# Designing a minibinder against a ribonuclease P protein

The target is the protein component of ribonuclease P from Candidatus Collierbacteria, or possibly one domain of it. Ribonuclease P trims the 5′ ends of precursor transfer RNAs.

Target sequence: MLSKANRLSLKTDRFRIESEGGTLSSSFFTFLIAPRADISSPIRLTVLVSKKFLVKSSDRHQLKRRLTEILRLNLSKLPGGIDVILIPKRSLLGATTDQILADLIKILNTH

The site combines a strand surface (target Gly22 to Leu24, Ile33 to Pro35, Ile82), the neighbouring loops and the C-terminal region around Ile107. The binder is a helical protein of 78 residues.

Starting sequence: QRLSAARLLVLIQLLKRGKRPRALRVIRGYGADRFSDEELRRLAREAGFDSPSNRPAFERFLEVVEEARRERRRRRRR

In silico complex, binder last:
């Protein structure tokens, strides 16, 4: 689970991020990205898995937990100053953790 | 320093919303003023930001980057 400082709420933040931000696409994700008011603020993230993507609620929760854990363990590699909603693509379902992490870093960081 | 697609998107969105002073601070924070216009145009093309809808905001971004470059040069000329 992400710490409170790095956590977005879809209930309260999604509309703002959709209206203020933009969209990027990668091999495994669609990213909705908006700036935070203060560039020095940490990144905030959440994962959105729709019913259209996975019909069973248990499957959606399992995928969200897996992706959230990958994000939590790698926060130091991610840039601050942004809010990000991650939306998995079908190609993600066959990907390894290393492939997922590389894809995230390619879009979010440039090292 | 390299400029990620996510960071470039943030800067474009700030300028689309007319947030020029904030965009200037973020440009300096991300080091975007260390890149040439040619490099920034290439990054925008690679990230997919060269659409007509983004063009006015991208051109404003380049203007603000030039402002940041002038400020950095002025600080060096004590």
């Amino acid at each position: 689970m992400l710490s409170k400082a790095n956590r977005l709420s879809l209930k309260t933040d999604r509309f703002r991020i959709e209206s203020e931000g933009g969209t990027l696409s990668s091999s495994f994700f669609t990213f909705l990205i908006a700036p935070r008011a203060d560039i020095s603020s940490p990144i905030r993230l959440t994962v959105l898995v729709s019913k259209k993507f996975l019909v069973k609620s248990s499957d959606r929760h399992q995928l969200k937990r897996r992706l959230t854990e990958i994000l939590r363990l790698n926060l130091s590699k991610l840039p601050g100053g942004i809010d990000v909603i991650l939306i998995p693509k079908r190609s993600l379902l066959g990907a390894t953790t290393d492939q997922i992490l590389a894809d995230l870093i390619k879009i979010l960081n440039t090292h | 320093q390299r400029l990620s697609a996510a960071r470039l998107l943030v800067l474009i969105q700030l300028l689309k919303r007319g947030k020029r002073p904030r965009a200037l601070r973020v440009i300096r924070g991300y080091g975007a003023d260390r890149f040439s216009d040619e490099e920034l145009r290439r990054l925008a093309r690679e990230a997919g930001f060269d659409s007509p809808s983004n063009r006015p905001a991208f051109e404003r971004f380049l203007e603000v980057v030039e402002e940041a470059r002038r400020e950095r040069r002025r600080r060096r000329r004590r």

All structures and outcomes here are computed by a structural model and remain unverified by experiment. Each mutant is built on and compared with the reference, the best design so far. Mutations are always in the binder, and target residues are labelled as such.

## The first helix and its neighbours

With proline in place of Ala5 and leucine in place of Phe49, the mutant outperforms the starting design in silico. Ala5 only grazes target Leu24 and Ile107, whereas proline, well suited to the start of a helix, rests against both. Leu49 keeps the contact with target Leu24. This comparison cannot divide the credit, and both mutations enter the reference.

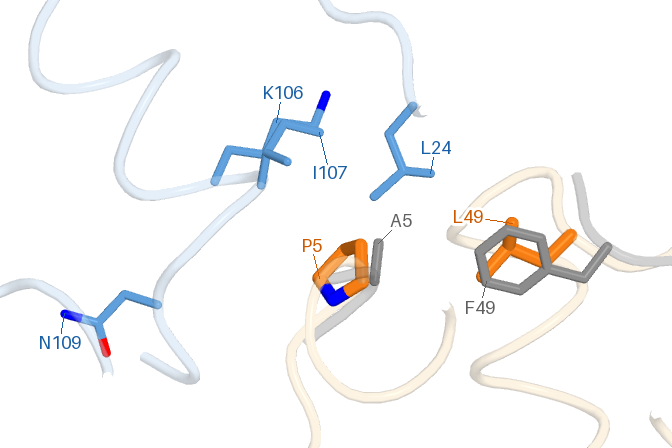
Proline in place of Ala5 and leucine in place of Phe49 near target Leu24 and Ile107, with old side chains gray, new ones orange and target residues blue. Dashes in these pictures mark polar contacts in a single prediction; some don't hold up in repeat predictions, and the text doesn't count them.

Glutamine in place of Arg7 is expected to enhance affinity greatly. Arginine hardly reaches target Pro79, while glutamine lies against it and hydrogen-bonds to the backbone of target Gly80. The shorter, neutral side chain probably fits this loop better, and it is carried forward.

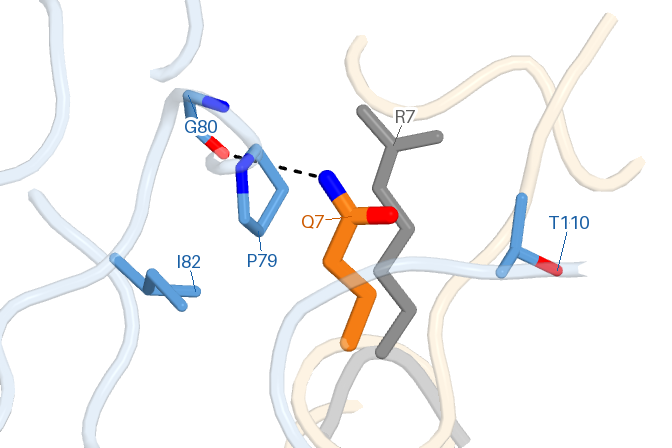
Glutamine in place of Arg7, with target Pro79 and Gly80.

Isoleucine in place of Leu14, together with phenylalanine in place of Leu49, underperforms in silico. Ile14 meets target Pro35 more fully and position 49 still touches target Leu24, but Gln7 loses its hydrogen bond. The local contacts do not explain the decline.

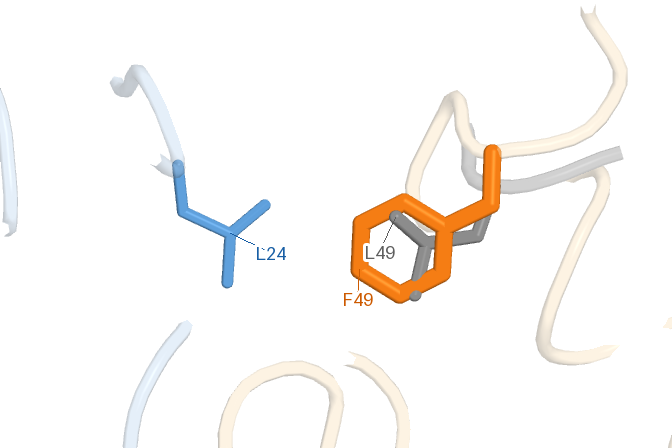
Phenylalanine in place of Leu49, with target Leu24.

## The edges of the interface

Serine in place of Arg2 leaves predicted binding essentially unchanged. Arginine lies against target Thr110 and serine only brushes it, so this contact appears dispensable. The reference keeps arginine.

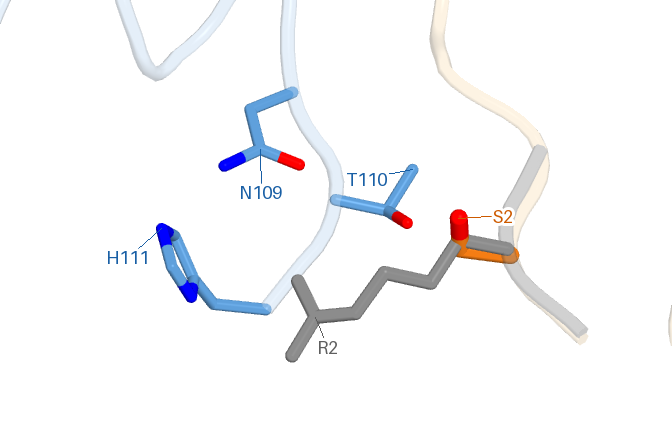
Serine in place of Arg2, with target Asn109, Thr110 and His111.

With glutamate in place of Arg22, the modelled interface deteriorates. Arginine skims target Glu20, Pro35, Arg36 and Ala37, while glutamate makes no lasting contact. Reversing the charge near target Glu20 may be unfavourable, although the nearby target arginine complicates that reading.

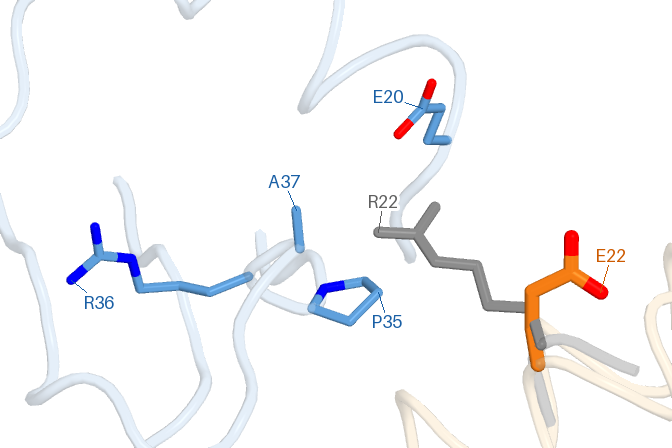
Glutamate in place of Arg22, with target Glu20, Pro35, Arg36 and Ala37.

Arginine in place of Leu14 is expected to reduce affinity sharply. It improves on leucine's light touch with target Pro35 and hydrogen-bonds to the backbone of target Arg36. However, Ala6 and Val10 leave target Ile33, and Gln7 loses its hydrogen bond. The added contacts may come at the cost of how the whole helix sits.

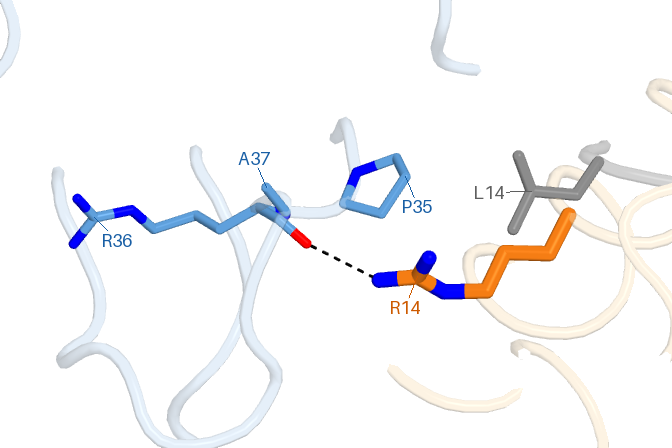
Arginine in place of Leu14, with target Pro35, Arg36 and Ala37.

Glutamine in place of Leu43 performs about as well as the reference in silico, and is not retained. A marginal contact with target His111 disappears. Gln7 loses its hydrogen bond here too, so that loss alone need not signal a decline.

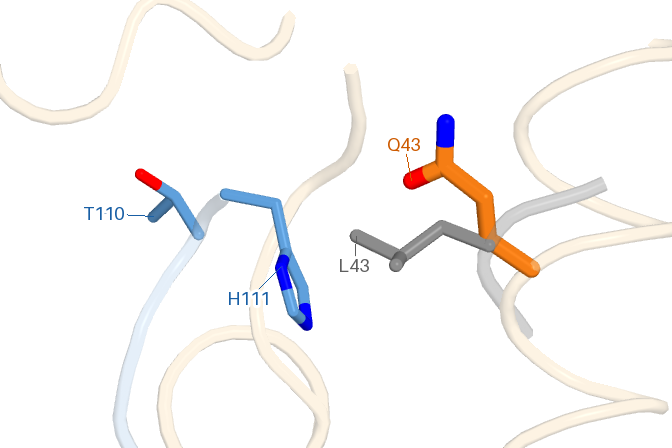
Glutamine in place of Leu43, with target Thr110 and His111.

## The face of the first helix

Predicted binding is reduced with alanine in place of Pro5. Both touch target Ile107, but with alanine, hydrogen bonds from Gln7 and Arg17 to the target are lost. This reversal isolates a benefit of proline, perhaps because its rigid ring helps position the helix.

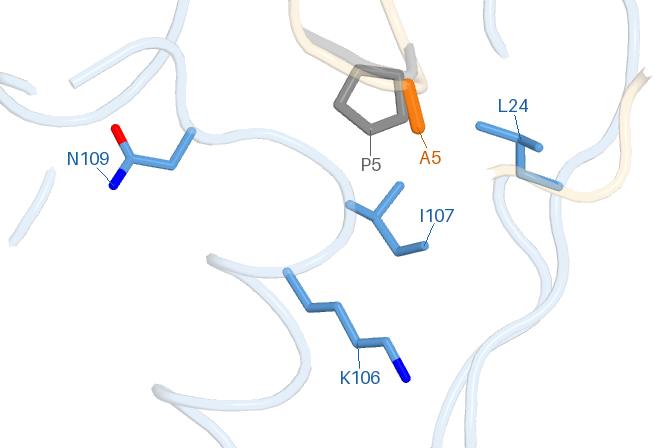
Alanine in place of Pro5, with target Leu24, Lys106 and Ile107.

A mutant with phenylalanine in place of Pro5 and tyrosine in place of Arg17 underperforms in silico. Phe5 keeps target Ile107 and also reaches His111. Tyr17 gives up arginine's hydrogen bonds to the backbone of target Ser19, Glu20 and Gly21. Either those lost bonds or the missing proline could be responsible.

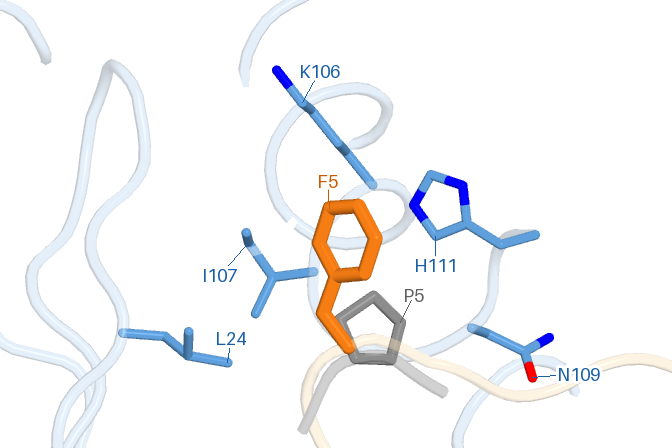
Phenylalanine in place of Pro5, with target Ile107 and His111.

The modelled interface deteriorates with threonine in place of Gln7 and tyrosine in place of Gln13. Threonine still touches target Pro79 but forms no bond to Gly80. Tyrosine extends the contact at position 13 from target Gly22 to Gly21, while Ala6 and Val10 leave target Ile33. Neither mutation can be singled out.

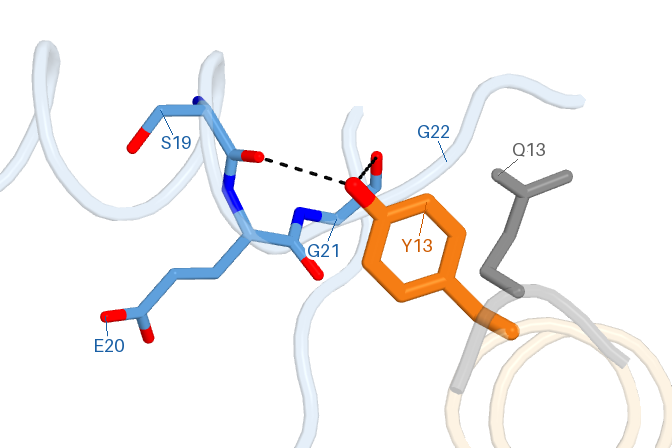
Tyrosine in place of Gln13, with target Gly21 and Gly22.

Combining tyrosine in place of Arg2, tryptophan in place of Ala6 and histidine in place of Arg17 is expected to reduce affinity. Tryptophan spreads over target Pro79, Ile82, Leu108 and Thr110 and makes new hydrogen bonds, but alanine's backbone-to-backbone bond with target Ile107 is lost. Tyr2 leaves target Thr110, and His17 keeps only the Ser19 bond among arginine's hydrogen bonds to the target. Bulk at position 6 may displace the start of the helix.

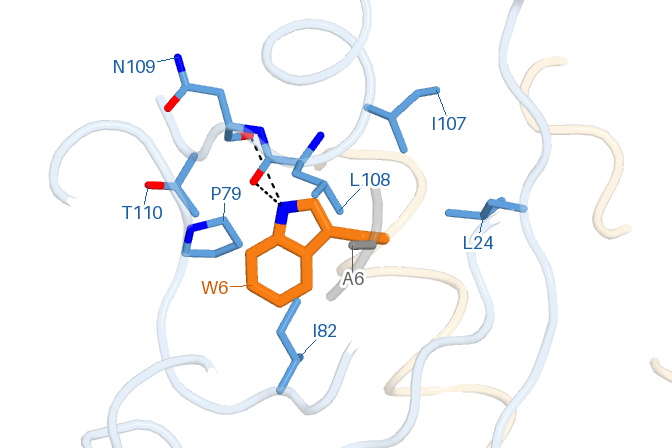
Tryptophan in place of Ala6, with target Pro79, Ile82, Ile107 and Leu108.

With isoleucine in place of both Leu9 and Val10, predicted binding is greatly reduced. Position 9 still covers target Gly22, Thr23, Leu24 and Ile33, and position 10 adds target Ile82 to Ile33, Ala34 and Pro35. Yet Gln7, Arg17 and Tyr30 lose hydrogen bonds to the target. The strand surface seems sensitive to shape as well as hydrophobicity.

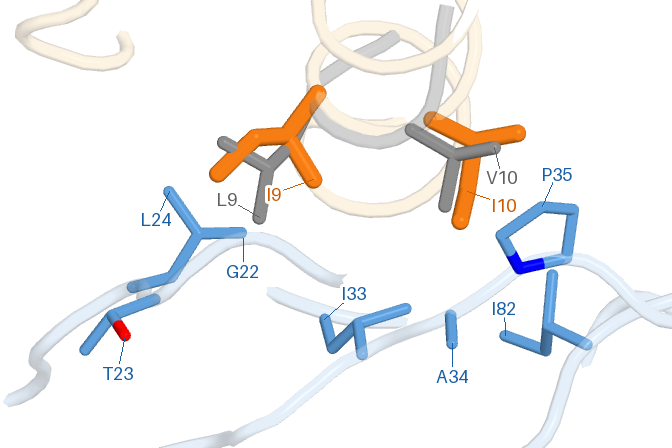
Isoleucine in place of Leu9 and Val10, with target Gly22 to Leu24, Ile33 to Pro35 and Ile82.

## The second helix and surrounding contacts

Alanine in place of Tyr30 underperforms in silico. Tyrosine lies against target Ile39 and Gly81 and hydrogen-bonds to the latter's backbone, whereas alanine has no persistent contact. A large side chain is probably needed to span this gap.

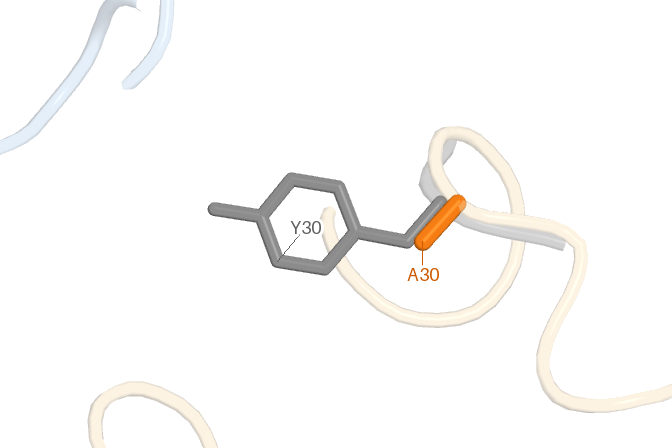
Alanine in place of Tyr30, with the old binder overlaid on the new pose and no target residue near enough to draw.

The modelled interface deteriorates badly with asparagine in place of Arg2, serine in place of Leu43 and tryptophan in place of Leu49. Contact with target Thr110 fades, and those with target His111 and Leu24 disappear. Since other replacements at positions 2 and 43 are tolerated, Trp49 is the likeliest cause, though it is not tested alone.

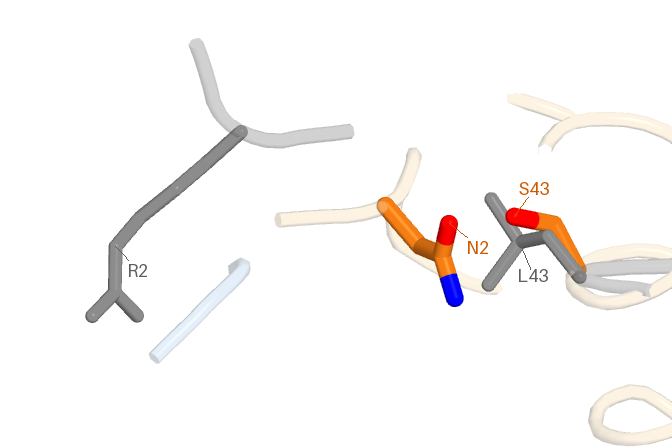
Asparagine in place of Arg2 and serine in place of Leu43, with the old binder overlaid on the new pose and no target residue near enough to draw.

With asparagine in place of Gln13, phenylalanine in place of Tyr30 and leucine in place of Phe61, predicted binding is improved. Position 13 trades contact with target Gly22 for a hydrogen bond to the Gly21 backbone. Phe30 lacks the hydroxyl and loses the bond to target Gly81, but nestles against target Ile39 and Ile82, suitable partners for a nonpolar ring. Position 61 has no stable target contact either way, and Gln7 loses its hydrogen bond. The mutations enter the reference together, their separate contributions unknown.

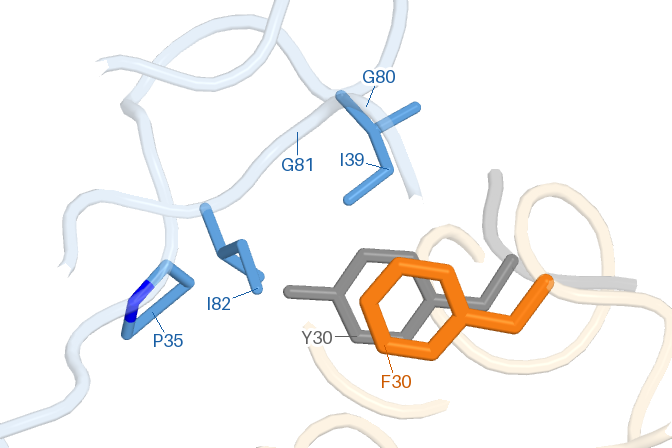
Phenylalanine in place of Tyr30, with target Ile39, Gly81 and Ile82.

Leucine in place of Val10, asparagine in place of Arg17 and isoleucine in place of Phe30 together underperform by a wide margin in silico. Leu10 reaches beyond target Pro35 to Ile33 and Ala34. Meanwhile, position 17 lets go of target Glu20, and position 30 of target Ile39 and Ile82. Those losses plausibly outweigh the gain.

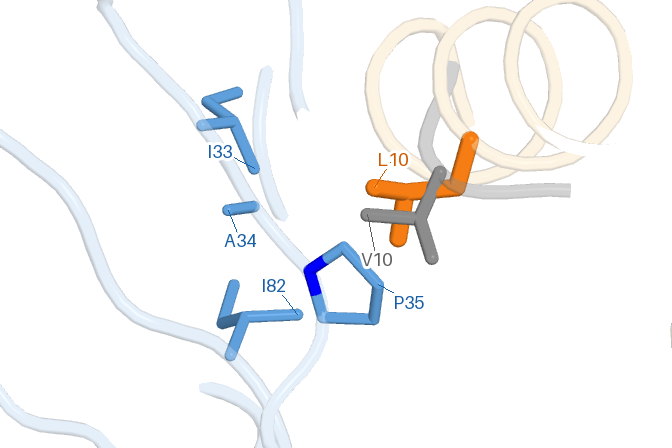
Leucine in place of Val10, with target Ile33, Ala34 and Pro35.

## The N-terminal loop and the hydrophobic surface

Tyrosine in place of Gln1, phenylalanine in place of Ser4 and threonine in place of Leu9 are expected to reduce affinity severely. The binder adopts a different pose, with Tyr1 on target Ile39 and Phe4 on target Pro79. Serine's hydrogen bond to the target Leu108 backbone is gone, and Thr9 retains only target Leu24 from leucine's broad patch. Losing these anchors may permit the shift.

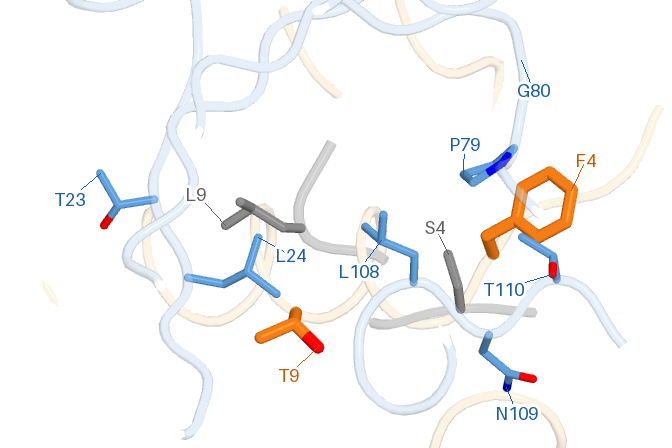
Phenylalanine in place of Ser4 and threonine in place of Leu9, with target Leu24, Pro79 and Leu108.

Predicted binding falls steeply with histidine in place of Arg17, isoleucine in place of Val26 and tyrosine in place of Leu49. His17 loses target Glu20, Ile26 adds target Pro35 to Ile39, and Tyr49 stays on target Leu24. Gln7 regains its hydrogen bond, but Ser4 loses its own. The contacts identify no single cause.

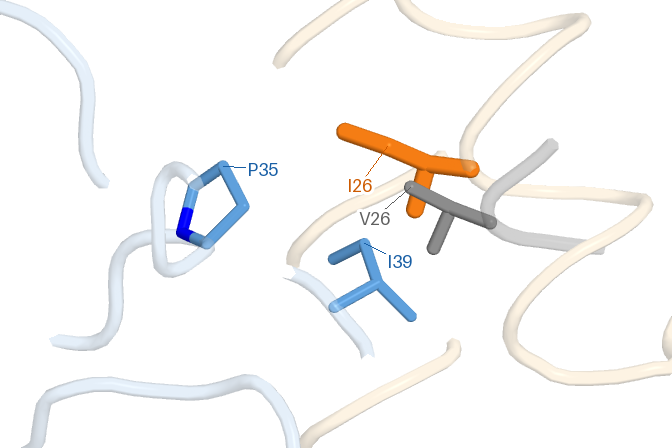
Isoleucine in place of Val26, with target Pro35 and Ile39.

## What the target wants from a binder

The best design carries Pro5, Gln7, Asn13, Phe30, Leu49 and Leu61. It far outperforms the starting design in silico, and its interface is predicted with confidence.

Final sequence: QRLSPAQLLVLINLLKRGKRPRALRVIRGFGADRFSDEELRRLAREAGLDSPSNRPAFERLLEVVEEARRERRRRRRR

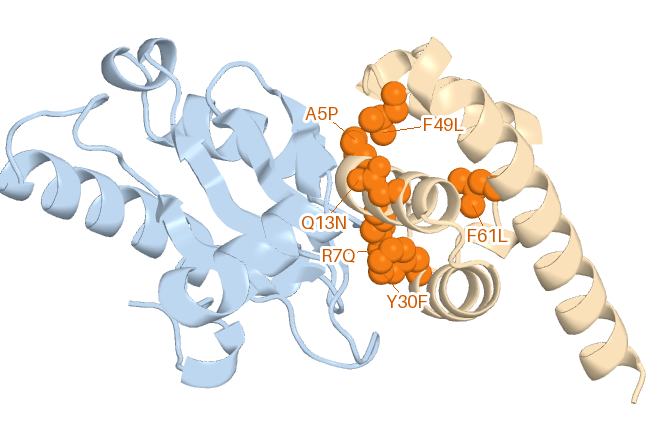
The final complex, with the target pale blue, the binder pale orange and side chains that differ from the start as orange spheres.

The predictions favor a closely fitted first helix. At its start, Ser4 bonds to the backbone of target Leu108, rigid Pro5 and small Ala6 sit against target Ile107, and neutral Gln7 meets target Pro79. Leu9 and Val10 cover the strand surface, Asn13 bonds to target Gly21, and long, positive Arg17 reaches target Glu20. Around this helix, the predictions favor an aromatic ring at position 30 against target Ile39 and Ile82, leucine at 49 on target Leu24, and arginine over glutamate at 22. Positions 2 and 43 tolerate the polar replacements tried singly.

The predictions disfavor arginine at 7 or 14 and alanine at 5 or 30. With less certainty, because these mutations come in combinations, they also disfavor bulk at 4 to 6, reshaping 9 and 10, replacing Arg17 and aromatic rings at 49. Extra contacts alone are a poor guide, since several mutants gain them while predicted binding falls.